The starting design is an antibody variable fragment that sits across a mostly helical face of its target, an anti-sigma factor antagonist from Cytophagales. The structures and binding effects described here, however plausible, come from computation and have not been measured.

Target sequence: MVEISTKEEADYCLIEVNGEVDASSSIELDDAIKAALEKKLNLLIDLQKLDYISSAGLGVFISYLEEFKENERKMILFGLQPKVREVFEILGLQHIIKMVDTKSEGIDAV

Starting design: VH: EVQLVESGGGLVQPGGSLRLSCAASGFTSRYATMHWVRQSPGKGLEWVARIILHNGLTRYADSVKGRFTISADTSKNTAYLQMNSLRAEDTAIYYCSRSEYGYFNTLDYWGQGTLVTVSS VL: DIQMTQSPILLSASVGDRVTITCRASQDISIFLAWYQQRTNGSPRLLIYSASNLQSGVPSRFSGSRSGTDFTLTISSLQPEDEADYYCQQGLVGPYTFGAGTKVEIK

Predicted structure:
């Protein structure tokens, strides 16, 4: 089960993810990121309450890297819990996806 | 069982157009990405295009950008490749293939291919 | 675009031999590399996904490994039915490029 909320700020969209992203709930994450991309804003994704992410969820983030780059916008993840961060790091995704520790660091990077 | 069947290949003159279809069955389209991959006679594989069925996002090889358009009709479980301004170097067997999100564009099912010949 | 440099182009070996095919990515693709087999007159068939995971239905003599941007497909004991073309492909960043292929022949 996942809860996803989106807030639009002046310079960026904020997506907050609460719970678990699996094959079925990754659809909701995809919809939220697509909506943010269509607004042509930089995107911050708050993962502080993300407890689990599957390969499908990781694939969603990766599928949007090129989209944001081509639109000259940034997609920045922040707040990964240690156990979820370990999944990203085992796969080397910290070298491909922009990830920071805090929201303020994310805002500074936009 | 996942099945992919391509159709629409044939002989066409340079500058012409052709539309390929890929009829798919045995999977839920919301979890799939459809790809076209081509192979020139006696040569290797070249990835051409993909469309993510859930969100409609597309990607193309540089060699076909602006000339080819991938699309899908999820109600018919079918992907299409519209090929315009065809050139001799587009002559190839065109394969339809599939990937799932969790497999990062890994092509786990392939059709039998359809031949496109571009010749005067 | 990410270049996938595959070697050798042609490999001739005897039944029972250990066969190794290599593929180098021009930049970091993490584990997002797949290996395919294509027999004469056939469609490509997935062998290995995510660098080292054996696809269901593929014989256990096939294996894959990764060291940085270098990837290896190994056939531990070559069989007559393994005579085919082999391709690597990166799946991380479009265009999702293939290596040029390796033809494996039985002597």
């Amino acid at each position: 089960m996942v809860e996803i909320s989106t807030k639009e700020e002046a310079d960026y969209c904020l997506i907050e993810v609460n719970g678990e992203v699996d094959a079925s709930s990754s659809i909701e994450l995809d919809d939220a990121i697509k909506a943010a991309l269509e607004k042509k804003l930089n995107l911050l994704i708050d993962l502080q309450k993300l407890d689990y992410i599957s390969s499908a969820g990781l694939g969603v983030f990766i599928s949007y890297l090129e989209e944001f780059k081509e639109n000259e916008r940034k997609m920045i993840l922040f707040g990964l819990q240690p156990k979820v961060r370990e999944v990203f790091e085992i796969l080397g995704l910290q070298h491909i996806i922009k990830m920071v520790d805090t929201k303020s660091e994310g805002i500074d990077a936009v | 069982e996942v099945q992919l069947v391509e159709s629409g290949g044939g002989l066409v003159q340079p500058g012409g157009s052709l539309r390929l279809s890929c009829a798919a069955s045995g999977f839920t389209s919301r979890y799939a990405t459809m790809h076209w991959v081509r192979q020139s006679p006696g040569k290797g594989l070249e990835w051409v295009a993909r469309i993510i069925l859930h969100n409609g996002l597309t990607r193309y090889a540089d060699s076909v950008k602006g000339r080819f358009t991938i699309s899908a009709d999820t109600s018919k479980n079918t992907a299409y490749l519209q090929m315009n301004s065809l050139r001799a170097e587009d002559t190839a067997i065109y394969y339809c293939s599939r990937s799932e999100y969790g497999y990062f564009n890994t092509l786990d099912y392939w059709g039998q291919g359809t031949l496109v010949t571009v010749s005067s | 675009d990410i270049q996938m440099t595959q070697s050798p182009i042609l490999l001739s070996a005897s039944v029972g031999d250990r066969v190794t095919i290599t593929c180098r990515a021009s930049q970091d693709i993490s584990i997002f590399l797949a290996w395919y087999q294509q027999r004469t007159n056939g469609s490509p068939r997935l062998l290995i996904y995510s660098a080292s995971n054996l696809q269901s239905g593929v014989p256990s003599r096939f294996s894959g490994s990764r060291s940085g941007t270098d990837f290896t497909l190994t056939i531990s004991s070559l069989q007559p039915e393994d005579e085919a073309d082999y391709y690597c492909q990166q799946g991380l960043v479009g265009p999702y490029t293939f290596g040029a292929g390796t033809k494996v022949e039985i002597k």

Residues are numbered sequentially along each chain, without a standard antibody scheme. In CDR-H1, heavy-chain Arg30 rests against target Ile27, and heavy-chain Tyr31 against target Ala23 and Ser24. The CDR-H2 region meets a strongly polar surface, where heavy-chain His54, Asn55 and Arg59 engage target Asp30, Asp31, Lys34, Tyr64, Glu66, Glu67 and Glu70. From CDR-H3, heavy-chain Tyr101 and Phe104 lie along the helix that carries target Leu58 to Ile62. Light-chain Ile31, Phe32 and Leu92 cover a hydrophobic patch formed by target Ile62, Leu91, Leu93 and Ile96. This design is the current lead until another surpasses it.

The first design carries heavy-chain Ile52Arg, and the modelled interface is essentially unchanged. The isoleucine only grazes target Ser63, whereas the longer, positively charged arginine hydrogen-bonds to it and forms a salt bridge with target Asp30. However, heavy-chain His54 and Asn55 lose their packing against Asp30, and Asn55 also loses its hydrogen bond to target Tyr64. The new contacts appear to replace old ones with no net gain, and the mutation is not kept.

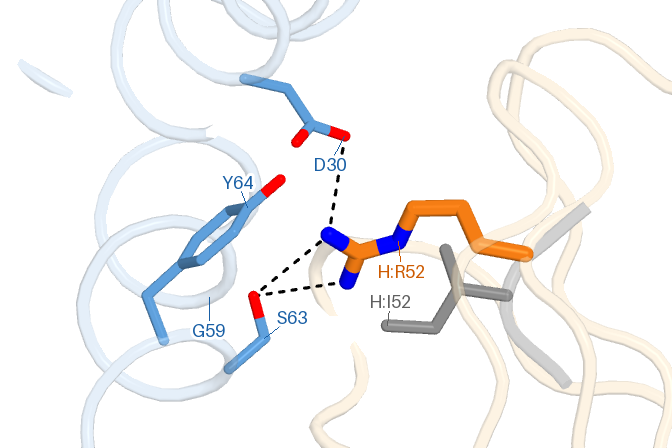
Heavy-chain Ile52Arg near target Asp30, Ser63 and Tyr64, with the old side chain in gray, the new one in orange and target residues in blue. The close-ups each come from a single predicted structure, whose polar contacts are dashed; the text goes by what most predictions agree on, which may be fewer bonds.

Combining heavy-chain Leu57Asn with light-chain Ser30Leu and Leu92Gly is strongly disfavored by the calculation. No reliable binding arrangement emerges, so only the original contacts can guide interpretation. Heavy-chain Leu57 lies against target Tyr64 and Glu67, light-chain Ser30 hydrogen-bonds to the backbone of target Leu91, and light-chain Leu92 covers target Ile62 and Ile96. Removing both leucines plausibly costs nonpolar contact in two separate places.

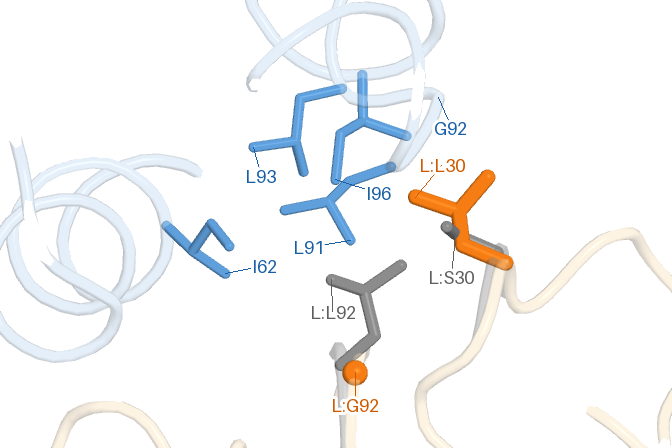
Light-chain Ser30Leu and Leu92Gly beside target Ile62, Leu91, Leu93 and Ile96.

With light-chain Leu92Gly alone, the modelled interaction gets much weaker. Glycine has no side chain to fill the space against target Ile62 and Ile96, and only a faint contact with Ile62 survives. Light-chain Phe32 now reaches target Ile96, but heavy-chain Phe104 loses contact with target Gly59. This single mutation suggests that the patch needs hydrophobic bulk at light-chain position 92, and it could account for much of the preceding result.

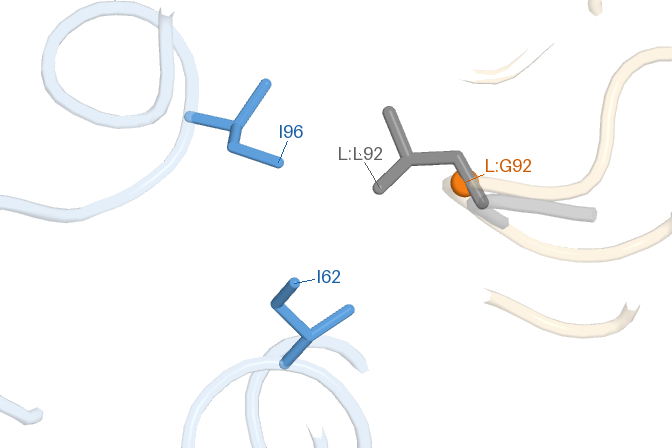
Light-chain Leu92Gly with target Ile62 and Ile96.

Heavy-chain Tyr31Val, Ile52Asn and Asn55Tyr together make the modelled interface deteriorate sharply, and the antibody cannot be placed with confidence. Of the residues replaced, Asn55 is the most connected: it hydrogen-bonds to target Asp30 and Tyr64 and, through a backbone interaction, to target Lys34. A bulky tyrosine may fit poorly where a compact amide sat, although its effect cannot be separated from those of the other mutations.

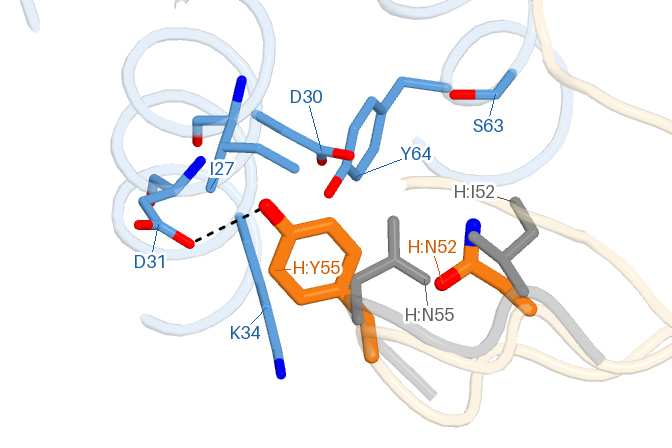
Heavy-chain Asn55Tyr and Ile52Asn among target Asp30, Lys34, Ser63 and Tyr64.

The calculation heavily disfavors a design bearing heavy-chain Arg59Tyr with light-chain Phe32Gln and Leu92Asp. No dependable model of the complex results. In the current lead, heavy-chain Arg59 forms salt bridges with target Glu67 and Glu70, which a neutral tyrosine cannot reproduce. The light-chain mutations put an amide and a carboxylate against hydrophobic side chains, where shedding water would be costly. Either kind of mismatch could contribute.

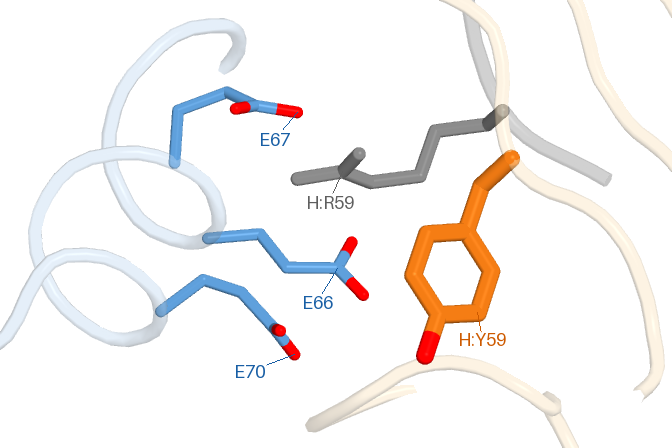
Heavy-chain Arg59Tyr facing target Glu66, Glu67 and Glu70.

When heavy-chain Arg30Tyr, His54Leu and Asn55Leu are introduced, the modelled interaction becomes far weaker. The position of the antibody is again uncertain. Heavy-chain His54 ordinarily hydrogen-bonds to target Asp31, next to the bonds made by heavy-chain Asn55. Leucine side chains offer no hydrogen-bonding groups, so they probably leave the target's aspartates poorly satisfied.

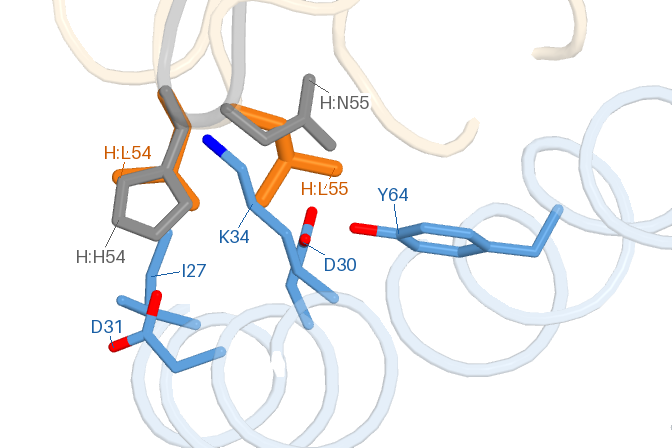
Heavy-chain Asn55Leu and His54Leu, superimposed on the current lead's pose, near target Asp30, Asp31, Lys34 and Tyr64.

Heavy-chain Tyr31Val on its own leaves the modelled interaction about as strong as before. Valine gives up the tyrosine's contacts with target Ala23 and Ser24 and settles against target Ile27, a suitable nonpolar partner. Heavy-chain Tyr101 also picks up contact with target Gly59. This tolerance suggests that the earlier combination containing Tyr31Val suffered from its mutations at heavy-chain positions 52 or 55. The current lead stays as it is.

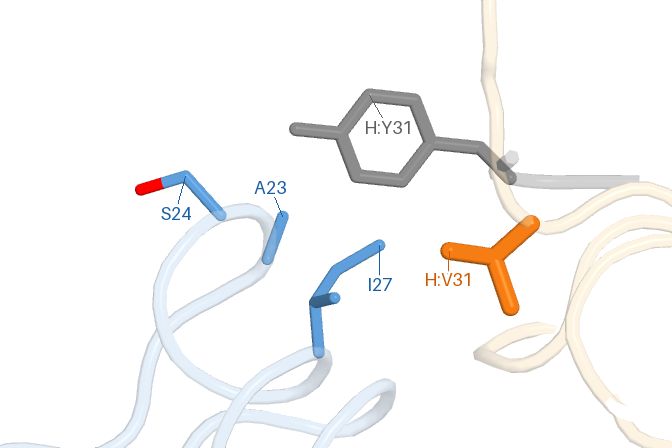
Heavy-chain Tyr31Val beside target Ala23, Ser24 and Ile27.

Under heavy-chain Tyr31Glu and Tyr101Ser plus light-chain Ser30Asn, the modelled interface deteriorates greatly. All three new residues make only marginal contact. Heavy-chain Tyr101 had hydrogen-bonded to target Asp30 while leaning on target Val60, and serine is too short to span that distance. The light-chain hydrogen bond to the backbone of target Leu91 also disappears. Loss of the CDR-H3 tyrosine is a reasonable suspect, but it is not tested alone.

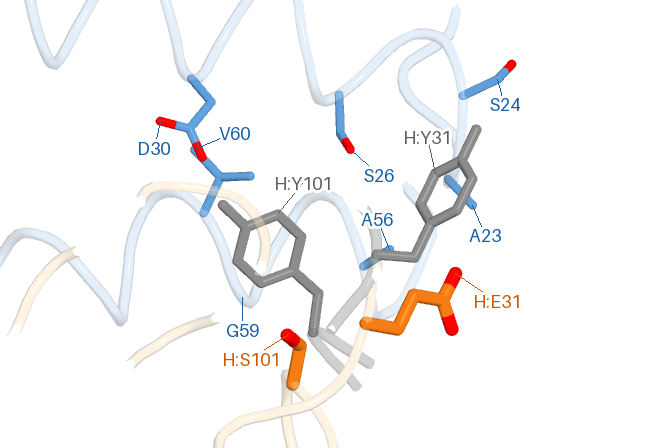
Heavy-chain Tyr101Ser and Tyr31Glu with target Ala23, Ser24, Asp30, Gly59 and Val60.

A design with heavy-chain Ile52Met and Leu57Phe and light-chain Leu92Ile is markedly disfavored by the calculation. Locally, the mutations look harmless: methionine contacts target Ser63, phenylalanine keeps target Tyr64 and Glu67, and isoleucine keeps target Ile96, though not Ile62. The antibody shifts, however, and heavy-chain His54 loses its contacts with target Ile27, Asp30 and Asp31. New bonds from heavy-chain Tyr31 to target Ser26 and from heavy-chain Arg50 to target Glu66 evidently do not compensate. The larger CDR-H2 side chains may be what displaces the antibody.

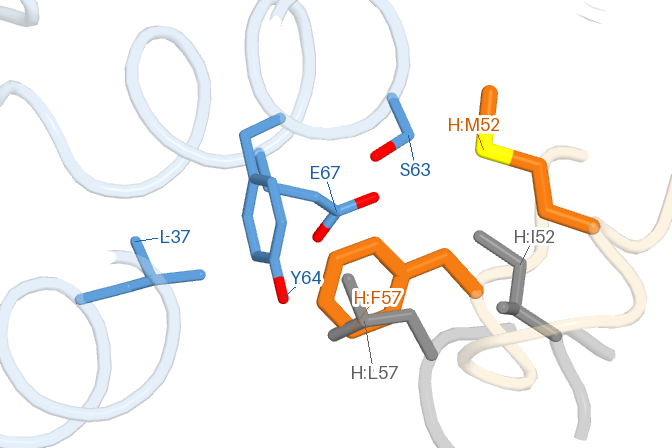
Heavy-chain Leu57Phe and Ile52Met near target Ser63, Tyr64 and Glu67.

Heavy-chain Tyr31His and Ile52Val, accompanied by light-chain Ser30Gly, make the modelled interaction weaker. Histidine hydrogen-bonds to the backbone of target Ala23 and contacts target Ile27. Meanwhile, the shorter valine loses steady contact with the target, and glycine forfeits the hydrogen bond to target Leu91. Small losses may outweigh the gain, though the contacts do not single out a cause.

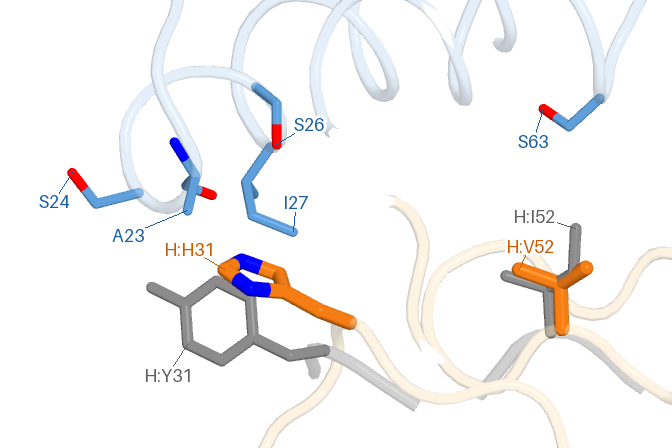
Heavy-chain Tyr31His and Ile52Val with target Ala23, Ser24, Ile27 and Ser63.

Heavy-chain Tyr31Ser is neither favored nor disfavored by the calculation. Serine abandons target Ala23 and Ser24 and merely brushes target Ile27. Since both valine and serine are tolerated, the aromatic ring at this position seems to contribute little. With no advantage shown, tyrosine is retained.

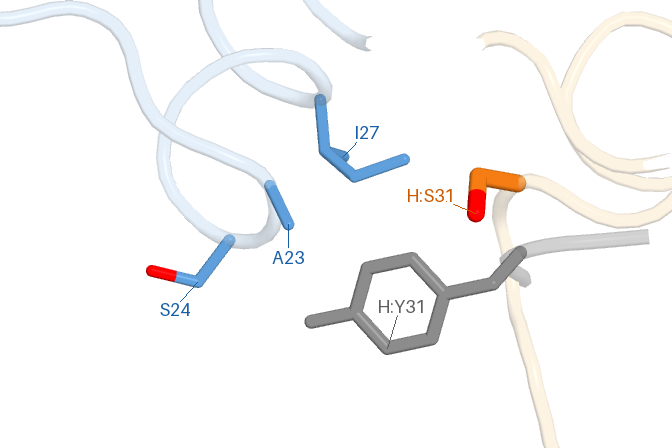
Heavy-chain Tyr31Ser near target Ala23, Ser24 and Ile27.

With heavy-chain Gly102Lys and light-chain Phe32Ile and Leu92Ile, the modelled interface holds steady. Lysine, like the glycine before it, only skims target Ser55 and Ala56. Light-chain Ile32 has no stable contact, but light-chain Ile92 covers both target Ile62 and Ile96, and heavy-chain Tyr101 gains target Gly59. Isoleucine can thus stand in for leucine in this setting, and the ring at light-chain position 32 appears dispensable. None of these mutations is carried forward.

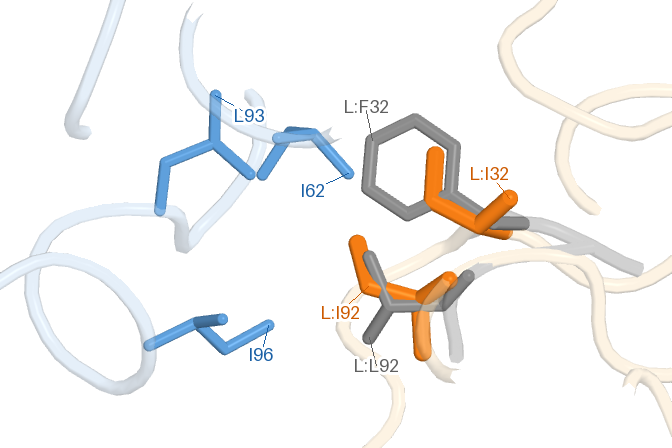
Light-chain Leu92Ile and Phe32Ile against target Ile62, Leu93 and Ile96.

The modelled interaction gets very much weaker with heavy-chain His54Thr, Arg59His and Phe104Thr. No trustworthy placement is found. These mutations shorten the residue that reaches target Asp31, replace the arginine facing the glutamates with a mostly neutral histidine, and remove the ring lying over target Leu58, Gly59 and Ile62. With so many regions disturbed, the individual costs are unknown.

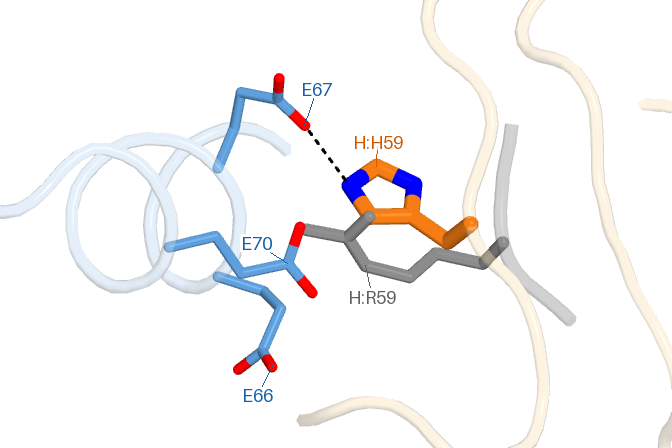
Heavy-chain Arg59His opposite target Glu66, Glu67 and Glu70.

Light-chain Gly94Thr is introduced next, and the modelled interface improves. Glycine in this CDR-L3 position hardly reaches target Glu66. Threonine rests against the glutamate and hydrogen-bonds to it, with a backbone hydrogen bond forming as well. Its hydroxyl suits a carboxylate partner, and its branched side chain may also steady the loop. Elsewhere, heavy-chain Gly102 gains a backbone hydrogen bond with target Ser55. This design becomes the current lead.

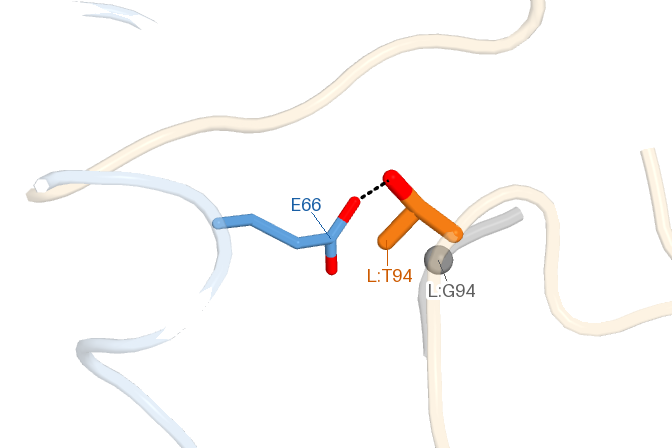
Light-chain Gly94Thr beside target Glu66.

Adding heavy-chain Gly102Ala and light-chain Ser30Ala and Val93Phe to that lead is favored by the calculation. Heavy-chain Ala102 trades the bond with target Ser55 for packing against target Ala56, and heavy-chain Phe104 loses a contact with Ser55. Light-chain Ala30 gives up the bond to target Leu91 and nestles against target Gly92. Light-chain Phe93 keeps the valine's contact with target Glu66 and extends to target Leu65. Added nonpolar contact may outweigh the lost hydrogen bonds, although no single mutation can be credited. All three join light-chain Thr94 in the current lead.

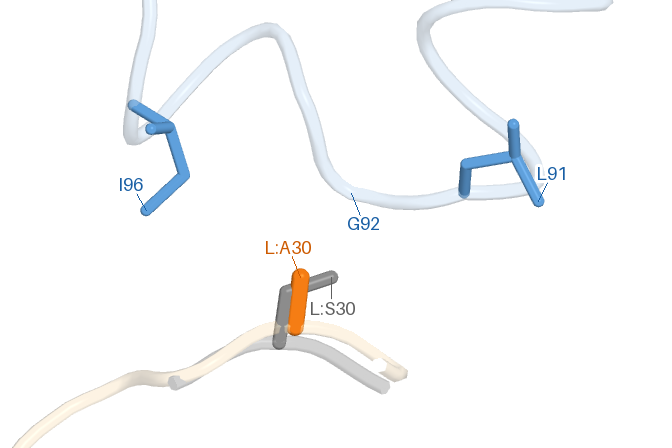
Light-chain Ser30Ala near target Leu91, Gly92 and Ile96.

On this background, heavy-chain Arg30Ile and Asn55Thr with light-chain Phe32Tyr cause the modelled interface to deteriorate severely. Heavy-chain Ile30 still meets target Ile27, and light-chain Tyr32 still meets target Ile62 and Leu93. Heavy-chain Thr55 keeps its contacts with target Lys34 but loses the hydrogen bonds to target Asp30 and Tyr64. That visible loss points to the asparagine, though the other mutations may share responsibility.

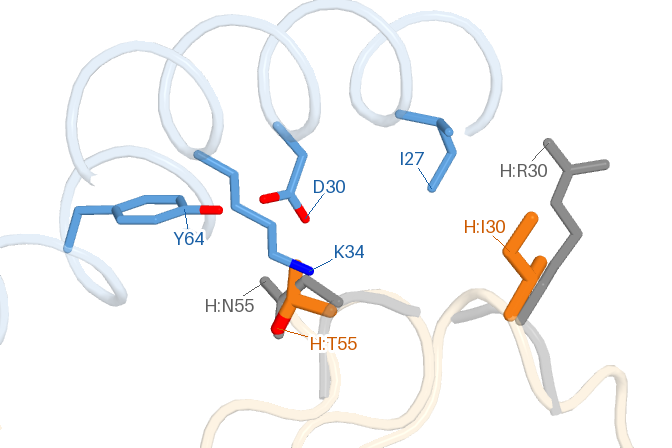
Heavy-chain Asn55Thr and Arg30Ile among target Ile27, Asp30, Lys34 and Tyr64.

The best design overall therefore carries heavy-chain Gly102Ala and light-chain Ser30Ala, Val93Phe and Gly94Thr. Its interface is modelled with confidence, and it is predicted to bind more strongly than the starting design.

Final sequence: VH: EVQLVESGGGLVQPGGSLRLSCAASGFTSRYATMHWVRQSPGKGLEWVARIILHNGLTRYADSVKGRFTISADTSKNTAYLQMNSLRAEDTAIYYCSRSEYAYFNTLDYWGQGTLVTVSS VL: DIQMTQSPILLSASVGDRVTITCRASQDIAIFLAWYQQRTNGSPRLLIYSASNLQSGVPSRFSGSRSGTDFTLTISSLQPEDEADYYCQQGLFTPYTFGAGTKVEIK

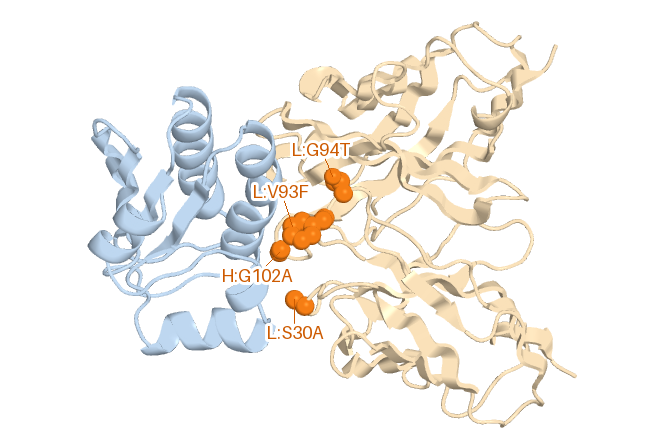
The whole final complex, with the target in pale blue, the antibody in pale orange and side chains that differ from the start as orange spheres.

For this target, the predictions favor a binder that covers the hydrophobic patch while supplying polar partners to the acidic residues. The clearest evidence comes from single mutations: light-chain position 92 needs a substantial nonpolar side chain near target Ile96, and threonine at light-chain position 94 suits target Glu66. Alanines at heavy-chain position 102 and light-chain position 30, with phenylalanine at light-chain position 93, are favored as a group.

The predictions also favor retaining heavy-chain His54 and Asn55 for hydrogen bonds around target Asp30 and Asp31, heavy-chain Arg59 as a positive charge for target Glu67 and Glu70, and the rings of heavy-chain Tyr101 and Phe104 along the helix between them. Every design that replaces one of these fares much worse in the calculation, though always with other mutations present. Heavy-chain position 31 is more permissive. The changes to avoid are those that empty the hydrophobic patch and, less certainly, those that place charge against it, strip hydrogen-bonding groups from CDR-H2 or crowd that loop enough to shift the antibody.